Mutating a nanobody against a Fusobacterium sugar-transporter subunit

The surface this nanobody covers joins a helix and a neighbouring loop on subunit IIB of a Fusobacterium PTS system mannose/fructose/N-acetylgalactosamine transporter.

Target sequence: MIKFCRIDDKLLHGQIVMAWTRFVGAEHIVVVNDEAAQDQFKKMTLGLAKPAGVGLSVFTVEEAIKKLGAGTKKVIMVVTGNTNDALRLAERISEIKEINYGGIRQKENAQKYGDAVFLDEKDIENSKKILEKGVEINIQQLPTHPIVYLKNLL

Starting nanobody: QVQLQESGGGLVQPGGSLRLSCSASGSTSSIFGLGWYRQALGKQRELVANIDITGLTYYIDSVKGRFTISRDNAKNMVYLQMNSLKPEDTAVYFCNALPYNSRRPGRGIMYWGQGTQVTVSS

Structure prediction before any mutation:
Amino acid sequence: MIKFCRIDDKLLHGQIVMAWTRFVGAEHIVVVNDEAAQDQFKKMTLGLAKPAGVGLSVFTVEEAIKKLGAGTKKVIMVVTGNTNDALRLAERISEIKEINYGGIRQKENAQKYGDAVFLDEKDIENSKKILEKGVEINIQQLPTHPIVYLKNLL
Amino acid sequence: QVQLQESGGGLVQPGGSLRLSCSASGSTSSIFGLGWYRQALGKQRELVANIDITGLTYYIDSVKGRFTISRDNAKNMVYLQMNSLKPEDTAVYFCNALPYNSRRPGRGIMYWGQGTQVTVSS
Repeated sequence: MIKFCRIDDKLLHGQIVMAWTRFVGAEHIVVVNDEAAQDQFKKMTLGLAKPAGVGLSVFTVEEAIKKLGAGTKKVIMVVTGNTNDALRLAERISEIKEINYGGIRQKENAQKYGDAVFLDEKDIENSKKILEKGVEINIQQLPTHPIVYLKNLL
Repeated sequence: QVQLQESGGGLVQPGGSLRLSCSASGSTSSIFGLGWYRQALGKQRELVANIDITGLTYYIDSVKGRFTISRDNAKNMVYLQMNSLKPEDTAVYFCNALPYNSRRPGRGIMYWGQGTQVTVSS
């Protein structure tokens, strides 16, 4: 069961990932990133960053679609690094009903939508497509922070 | 079920201090986060500060540096130390508890206390 799906451009961010893992009761974290999935050093670094007692898988987007589409009873937290990959997942994994925008860092021509969420024109285009699929988008860095729904800012 | 009881409100002069306390009882092992919201007359209830079980805190900008949230997990207590109080801080302050897995799409489940009045006036 995919309990939580999040964008964080740092993928696994220390105390933030710990708080979310505990909050949702995740038994396993699935990191979805094509570059990281093909880089053994990056996989090792992610393994050191994960919370203790929680499993970790690092998949390409296509691997994640195949593996997560089969379903599981384990409580899973999915983390991806950008809106393009989040859209690719939302298009193919019907279990994903909501995506958390936790960390999307400042970049050229991006506008601020939350404390740690900056969206450029492509991010907005991808986000609109995610919304069109009936997938909610929330902006929330930590479980105790206020929730803002992106649809209300567009 | 979680029950929350606030105390420590009152009347104070500008620049003064108050300490709010909140006692949690019932299913307290289900609590992930504890916090404080406030509602001024004619305004929507707003978050003030909260703290999770990992010790991470959050404050709205208008209270940063003046208010400090803390929790005592052994006593199931959360505290809000309010310093350098301003008339704009006048509101009913509500204790709030966020359970594990309480967030669902379109459905927030939070527990609330009855509120305690804080009035900052000359």

The target's helix presents Gln15, Ala19, Arg22 and Phe23, and its loop includes Leu142 through Pro146. Numbering is sequential along each chain and follows no antibody scheme. All structures and outcomes here are computed predictions, not measurements. Each variant is compared with the baseline, the best design so far.

1. S102R changes the binder's Ser102, in CDR3, which only grazes target Phe23. Is it likely to harm binding? Result: No, it is predicted to be neutral, and the baseline stays. Arg102 just reaches target Lys3, while binder Arg107 gains salt bridges to target Glu98 and Glu136 with no evident net benefit.

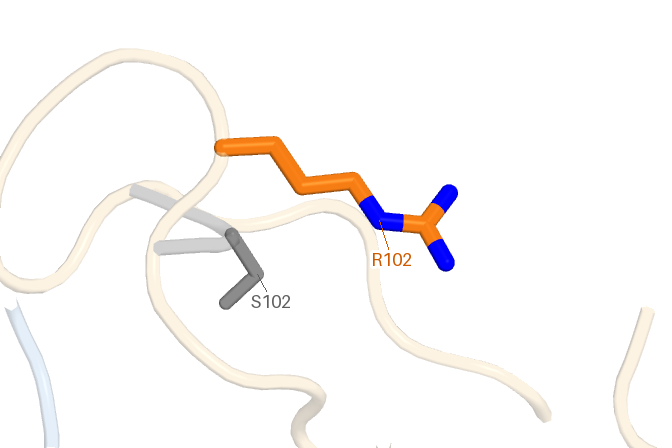
S102R, with the old binder laid onto the new pose and no target residue near enough to draw; close-ups show old side chains gray, new ones orange and target residues blue. The close-ups each come from a single predicted structure, whose polar contacts are dashed; the text follows the consensus of the predictions, so the two can differ.

2. L56I and Y100M alter two contacts: Leu56 in CDR2 rests on target Gln15 and Leu142, and Tyr100 in CDR3 on target Arg22 and Phe23. Do they improve recognition of the target? Result: No, predicted recognition is about the same, and neither is kept. Ile56 retains both partners, Met100 only brushes those of tyrosine, and binder Asn101 gains a hydrogen bond to the backbone of target Gly25, possibly in compensation.

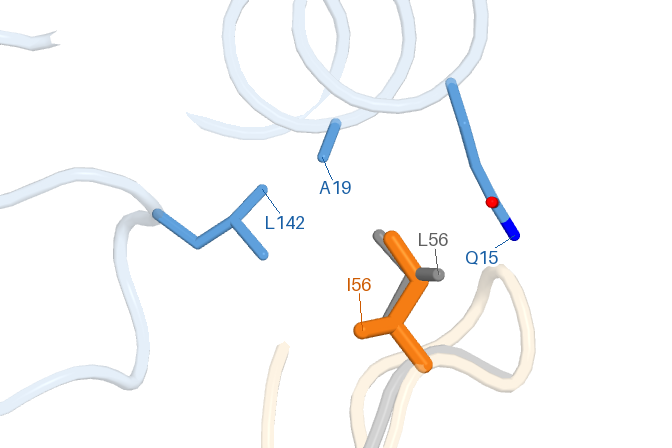
L56I with target Gln15, Ala19 and Leu142.

3. Y58N removes a CDR2 ring that lies against target His145 and Pro146. Does it disrupt association? Result: No, modelled association is essentially unaffected, and the baseline stands. Asn58 still meets His145, suggesting that the ring's contact with Pro146 adds little here.

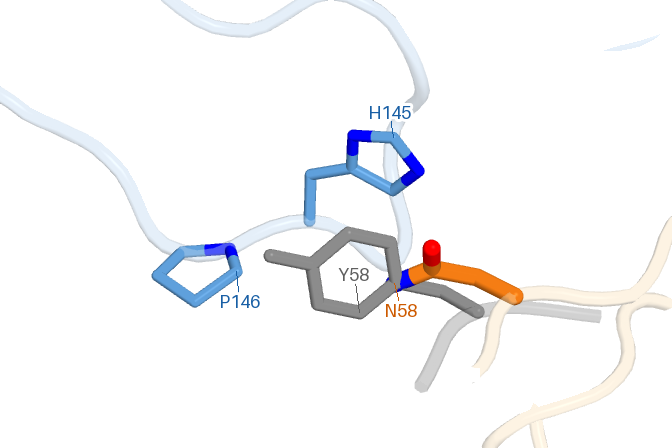
Y58N with target His145 and Pro146.

4. L56D and Y100E put acids in place of the binder's leucine on target Gln15 and Leu142 and its tyrosine on target Arg22 and Phe23. What is the verdict? Result: Predicted to be detrimental, so both are dropped. Glu100 forms a salt bridge with Arg22, and binder Ile53 and Pro105 gain packing, but Asp56 only skims target Leu142 and His145. Losing hydrophobic contact may outweigh these gains, though neither mutation can be blamed alone.

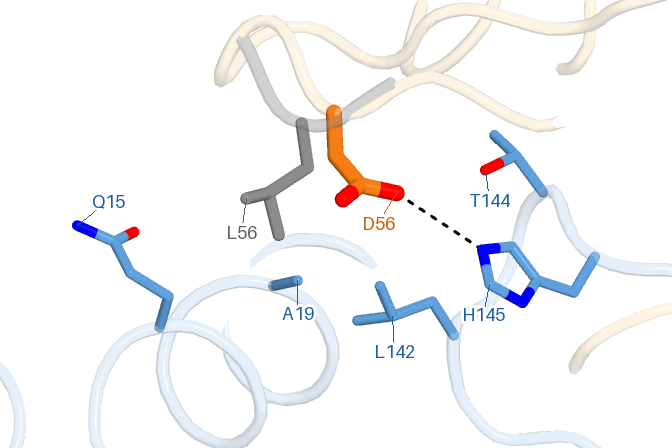
L56D with target Gln15, Ala19, Leu142, Thr144 and His145.

5. D52E lengthens a CDR2 acid that lightly touches target Ala19 and Thr144. Does it make the association less stable? Result: Yes, predicted stability falls, and Asp52 stays. Glu52 additionally grazes target Leu142 and Pro143. It may push its charge toward a largely nonpolar patch, shedding water without finding a partner.

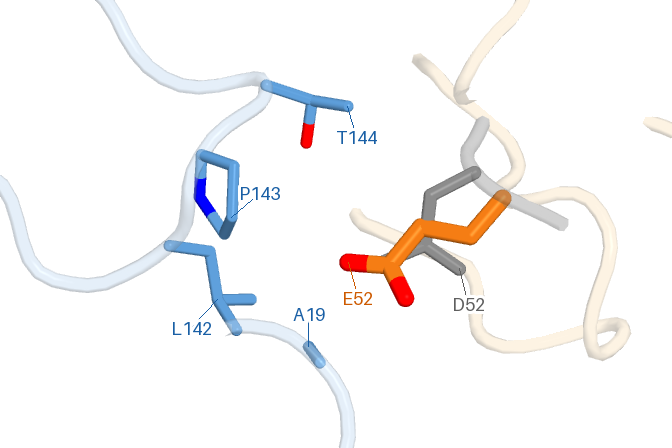
D52E with target Ala19, Leu142, Pro143 and Thr144.

6. I53W and L98Y enlarge Ile53 in CDR2, which brushes target Arg22, and Leu98 in CDR3, which sits against target Phe23 and Thr144. Are they likely to harm binding? Result: Yes, predicted binding is far worse, and both are discarded. The variant cannot be placed reliably on the target. Crowding by either ring is plausible, but there are no dependable contacts to confirm it.

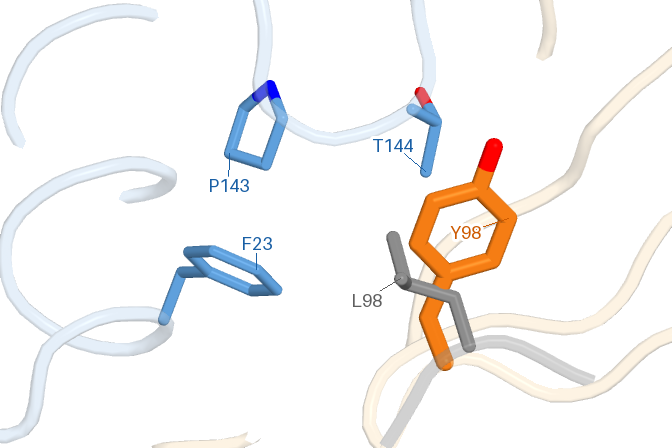
L98Y with target Phe23, Pro143 and Thr144.

7. P99L and S102R change two CDR3 residues that each make only glancing contact with target Phe23. Do they improve recognition? Result: Yes, predicted recognition improves, and this becomes the baseline. Leu99 still only grazes Phe23, and Arg102 has no steady partner. Binder Arg107 gains a salt bridge to target Glu98, while binder Tyr100 loses its packing against target Arg22 and binder Asn101 its backbone hydrogen bond to Phe23. S102R alone is neutral despite the same bridge, which points to P99L, alone or in combination. Removing proline may let the loop settle differently.

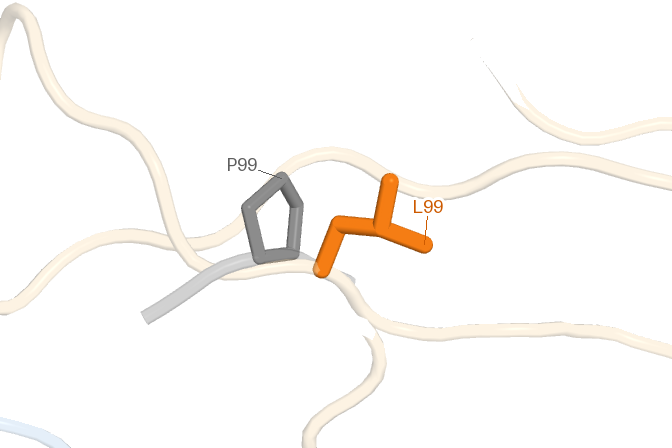
P99L, with no target residue near enough to draw.

8. L98I and R107K are conservative CDR3 mutations. Leu98 now contacts target Phe23, Pro143 and Thr144, while Arg107 pairs with target Glu98 and hydrogen-bonds to target Tyr149. Do they disrupt association? Result: No, they are predicted to promote it, and both are carried forward. Ile98 keeps Phe23 and Thr144. Lys107 preserves both polar links and adds packing against target Ile147. That addition may help, but the two mutations are not tested separately.

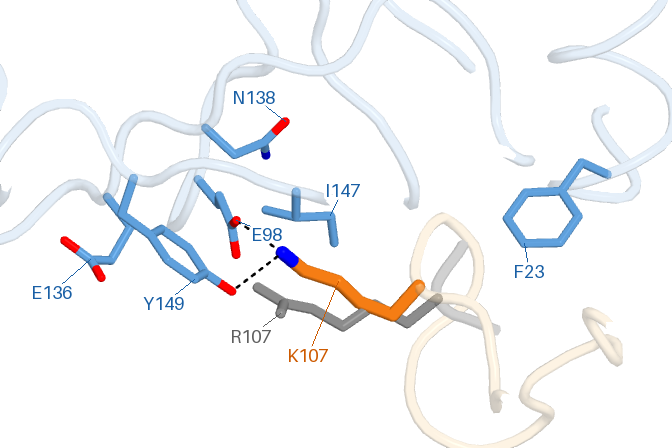
R107K with target residues including Glu98, Ile147 and Tyr149.

9. F32W enlarges a CDR1 ring that spans the target's helix and loop, touching Ala19, Arg22, Phe23, Pro143 and Thr144. What is the verdict? Result: Detrimental in the prediction, so Phe32 stays. Trp32 loses Thr144, and binder Ile98 no longer packs against Phe23. The larger ring probably disturbs a snug fit shared with its neighbours.

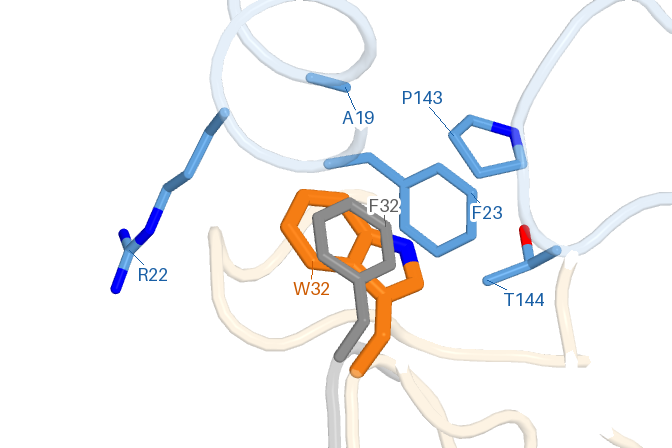
F32W with target Ala19, Arg22, Phe23, Pro143 and Thr144.

10. F32Q and P105L replace that same spanning ring and a CDR3 proline resting on target Lys3 and Val24. Do they make the association less stable? Result: Yes, it is predicted to be far less stable, and neither is kept. No trustworthy pose emerges. A polar amide may suit the ring's site poorly, or losing proline may unsettle CDR3.

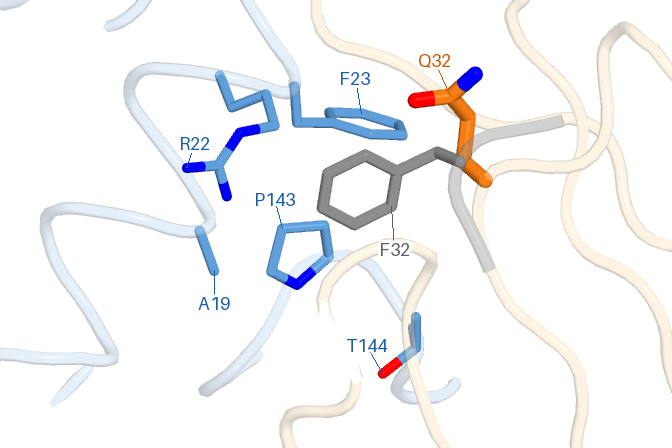
F32Q with target Ala19, Arg22, Phe23, Pro143 and Thr144.

11. N50P replaces a CDR2 asparagine that lies against target Thr144 and hydrogen-bonds to both its backbone and its side chain. Is it likely to harm binding? Result: No, it is predicted to be beneficial and joins the baseline. Pro50 keeps the packing and gives up both bonds, so the contacts do not explain the gain. Proline might stiffen the backbone or cost less to bury than an amide.

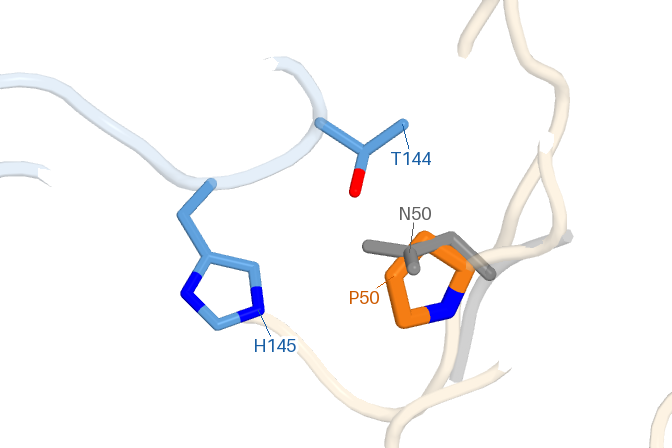
N50P with target Thr144 and His145.

12. L56W puts a large ring where binder Leu56 meets target Gln15 and Leu142. Does it improve recognition? Result: No, predicted recognition worsens greatly, and Leu56 stays. Trp56 has the same partners, so they offer no explanation. Since isoleucine is tolerated in variant 2, tryptophan may simply be too bulky.

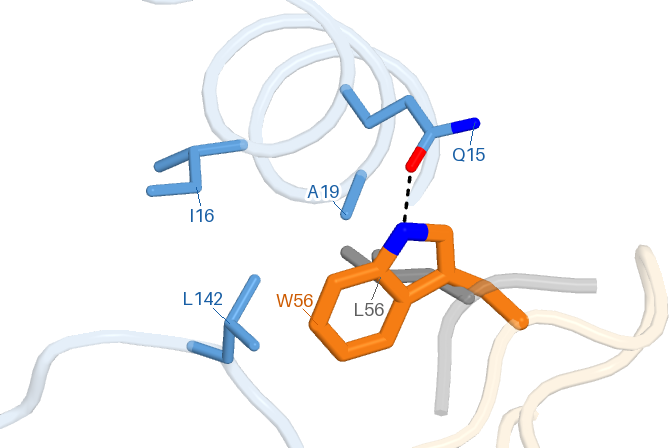
L56W with target Gln15, Ile16, Ala19 and Leu142.

13. F32Y and Y58R alter the binder's ring between helix and loop and its Tyr58, which now hydrogen-bonds to target Asp115 and leans on target His145. Do they disrupt association? Result: Yes, modelled association is severely disrupted, and both are dropped. Tyr32 loses target Ala19, and Arg58 trades both partners for target Leu142. Placing either a hydroxyl or a charge against nonpolar surface could be costly.

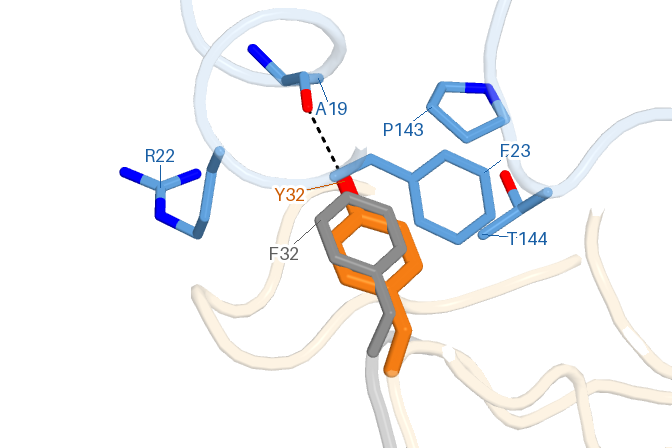
F32Y with target Ala19, Arg22, Phe23, Pro143 and Thr144.

14. F32T puts a small polar side chain in place of the binder's ring on target Ala19, Arg22, Phe23, Pro143 and Thr144. What is the verdict? Result: Predicted to be strongly detrimental, so the baseline holds. The variant's position on the target is uncertain. Threonine is probably too short to link helix and loop, and here the loss belongs to position 32 alone.

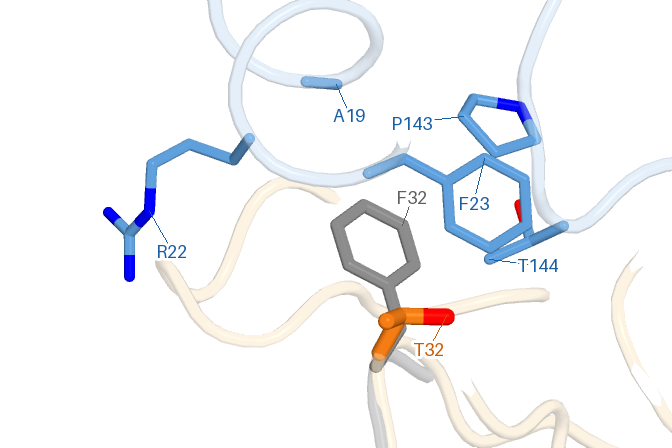
F32T, laid onto the earlier design's pose, with target Ala19, Arg22, Phe23, Pro143 and Thr144.

15. F32Y and L56R add a hydroxyl to the binder's spanning ring and a charge where its leucine meets target Gln15 and Leu142. Do they make the association less stable? Result: Yes, computed stability drops sharply, and neither is kept. There is no reliable pose to inspect. Both sites may prefer nonpolar side chains, although F32Y is never tested alone.

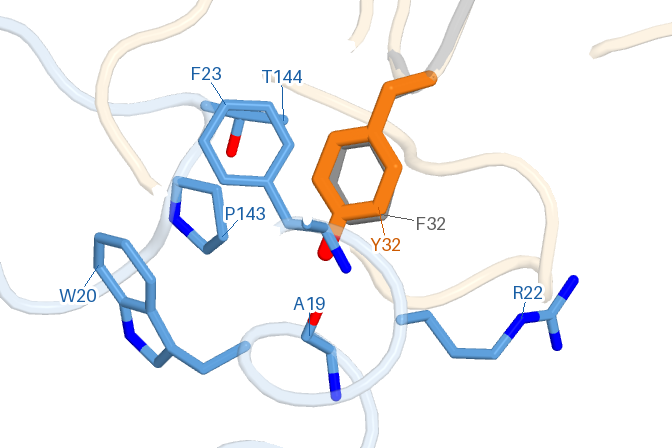
F32Y, laid onto the earlier design's pose, with target Ala19, Trp20, Arg22, Phe23, Pro143 and Thr144.

The best design is variant 11, carrying N50P, L98I, P99L, S102R and R107K. Its interface is confidently modelled, and its predicted binding is far better than that of the start.

Final nanobody: QVQLQESGGGLVQPGGSLRLSCSASGSTSSIFGLGWYRQALGKQRELVAPIDITGLTYYIDSVKGRFTISRDNAKNMVYLQMNSLKPEDTAVYFCNAILYNRRRPGKGIMYWGQGTQVTVSS

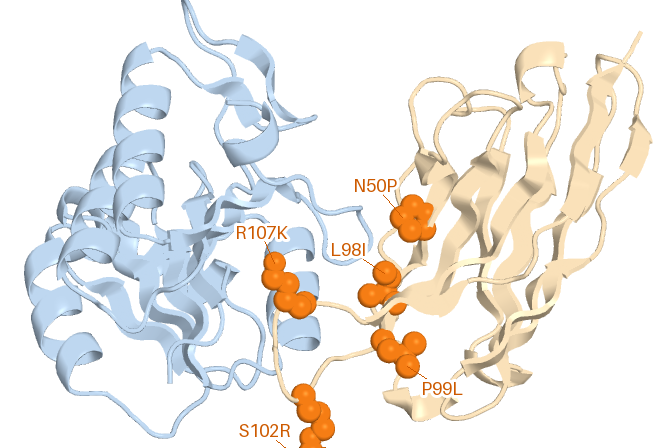
The final complex, with the target pale blue, the binder pale orange and side chains that differ from the start as orange spheres.

Against this target, the predictions favor a closely fitted, mostly hydrophobic surface. Binder Phe32 links the target's helix and loop, Ile98 meets target Phe23 and Thr144, and a medium aliphatic residue at binder position 56 covers target Gln15 and Leu142. Proline is favored over asparagine at binder position 50, while leucine appears preferable to proline at 99, at least alongside Arg102.

Around this core, binder Lys107 offers a positive charge to target Glu98, a hydrogen bond to Tyr149 and packing to Ile147. Binder Leu47, Tyr58, Tyr100 and Pro105 complete the interface, with both tyrosines appearing replaceable in the starting design. The predictions disfavor enlarging or shrinking the binder's Phe32, tryptophan at 56 and a longer acid at 52. Less certainly, because these come only with other mutations, they also argue against a hydroxyl on ring 32, charge at 56 and large aromatics at 53 and 98.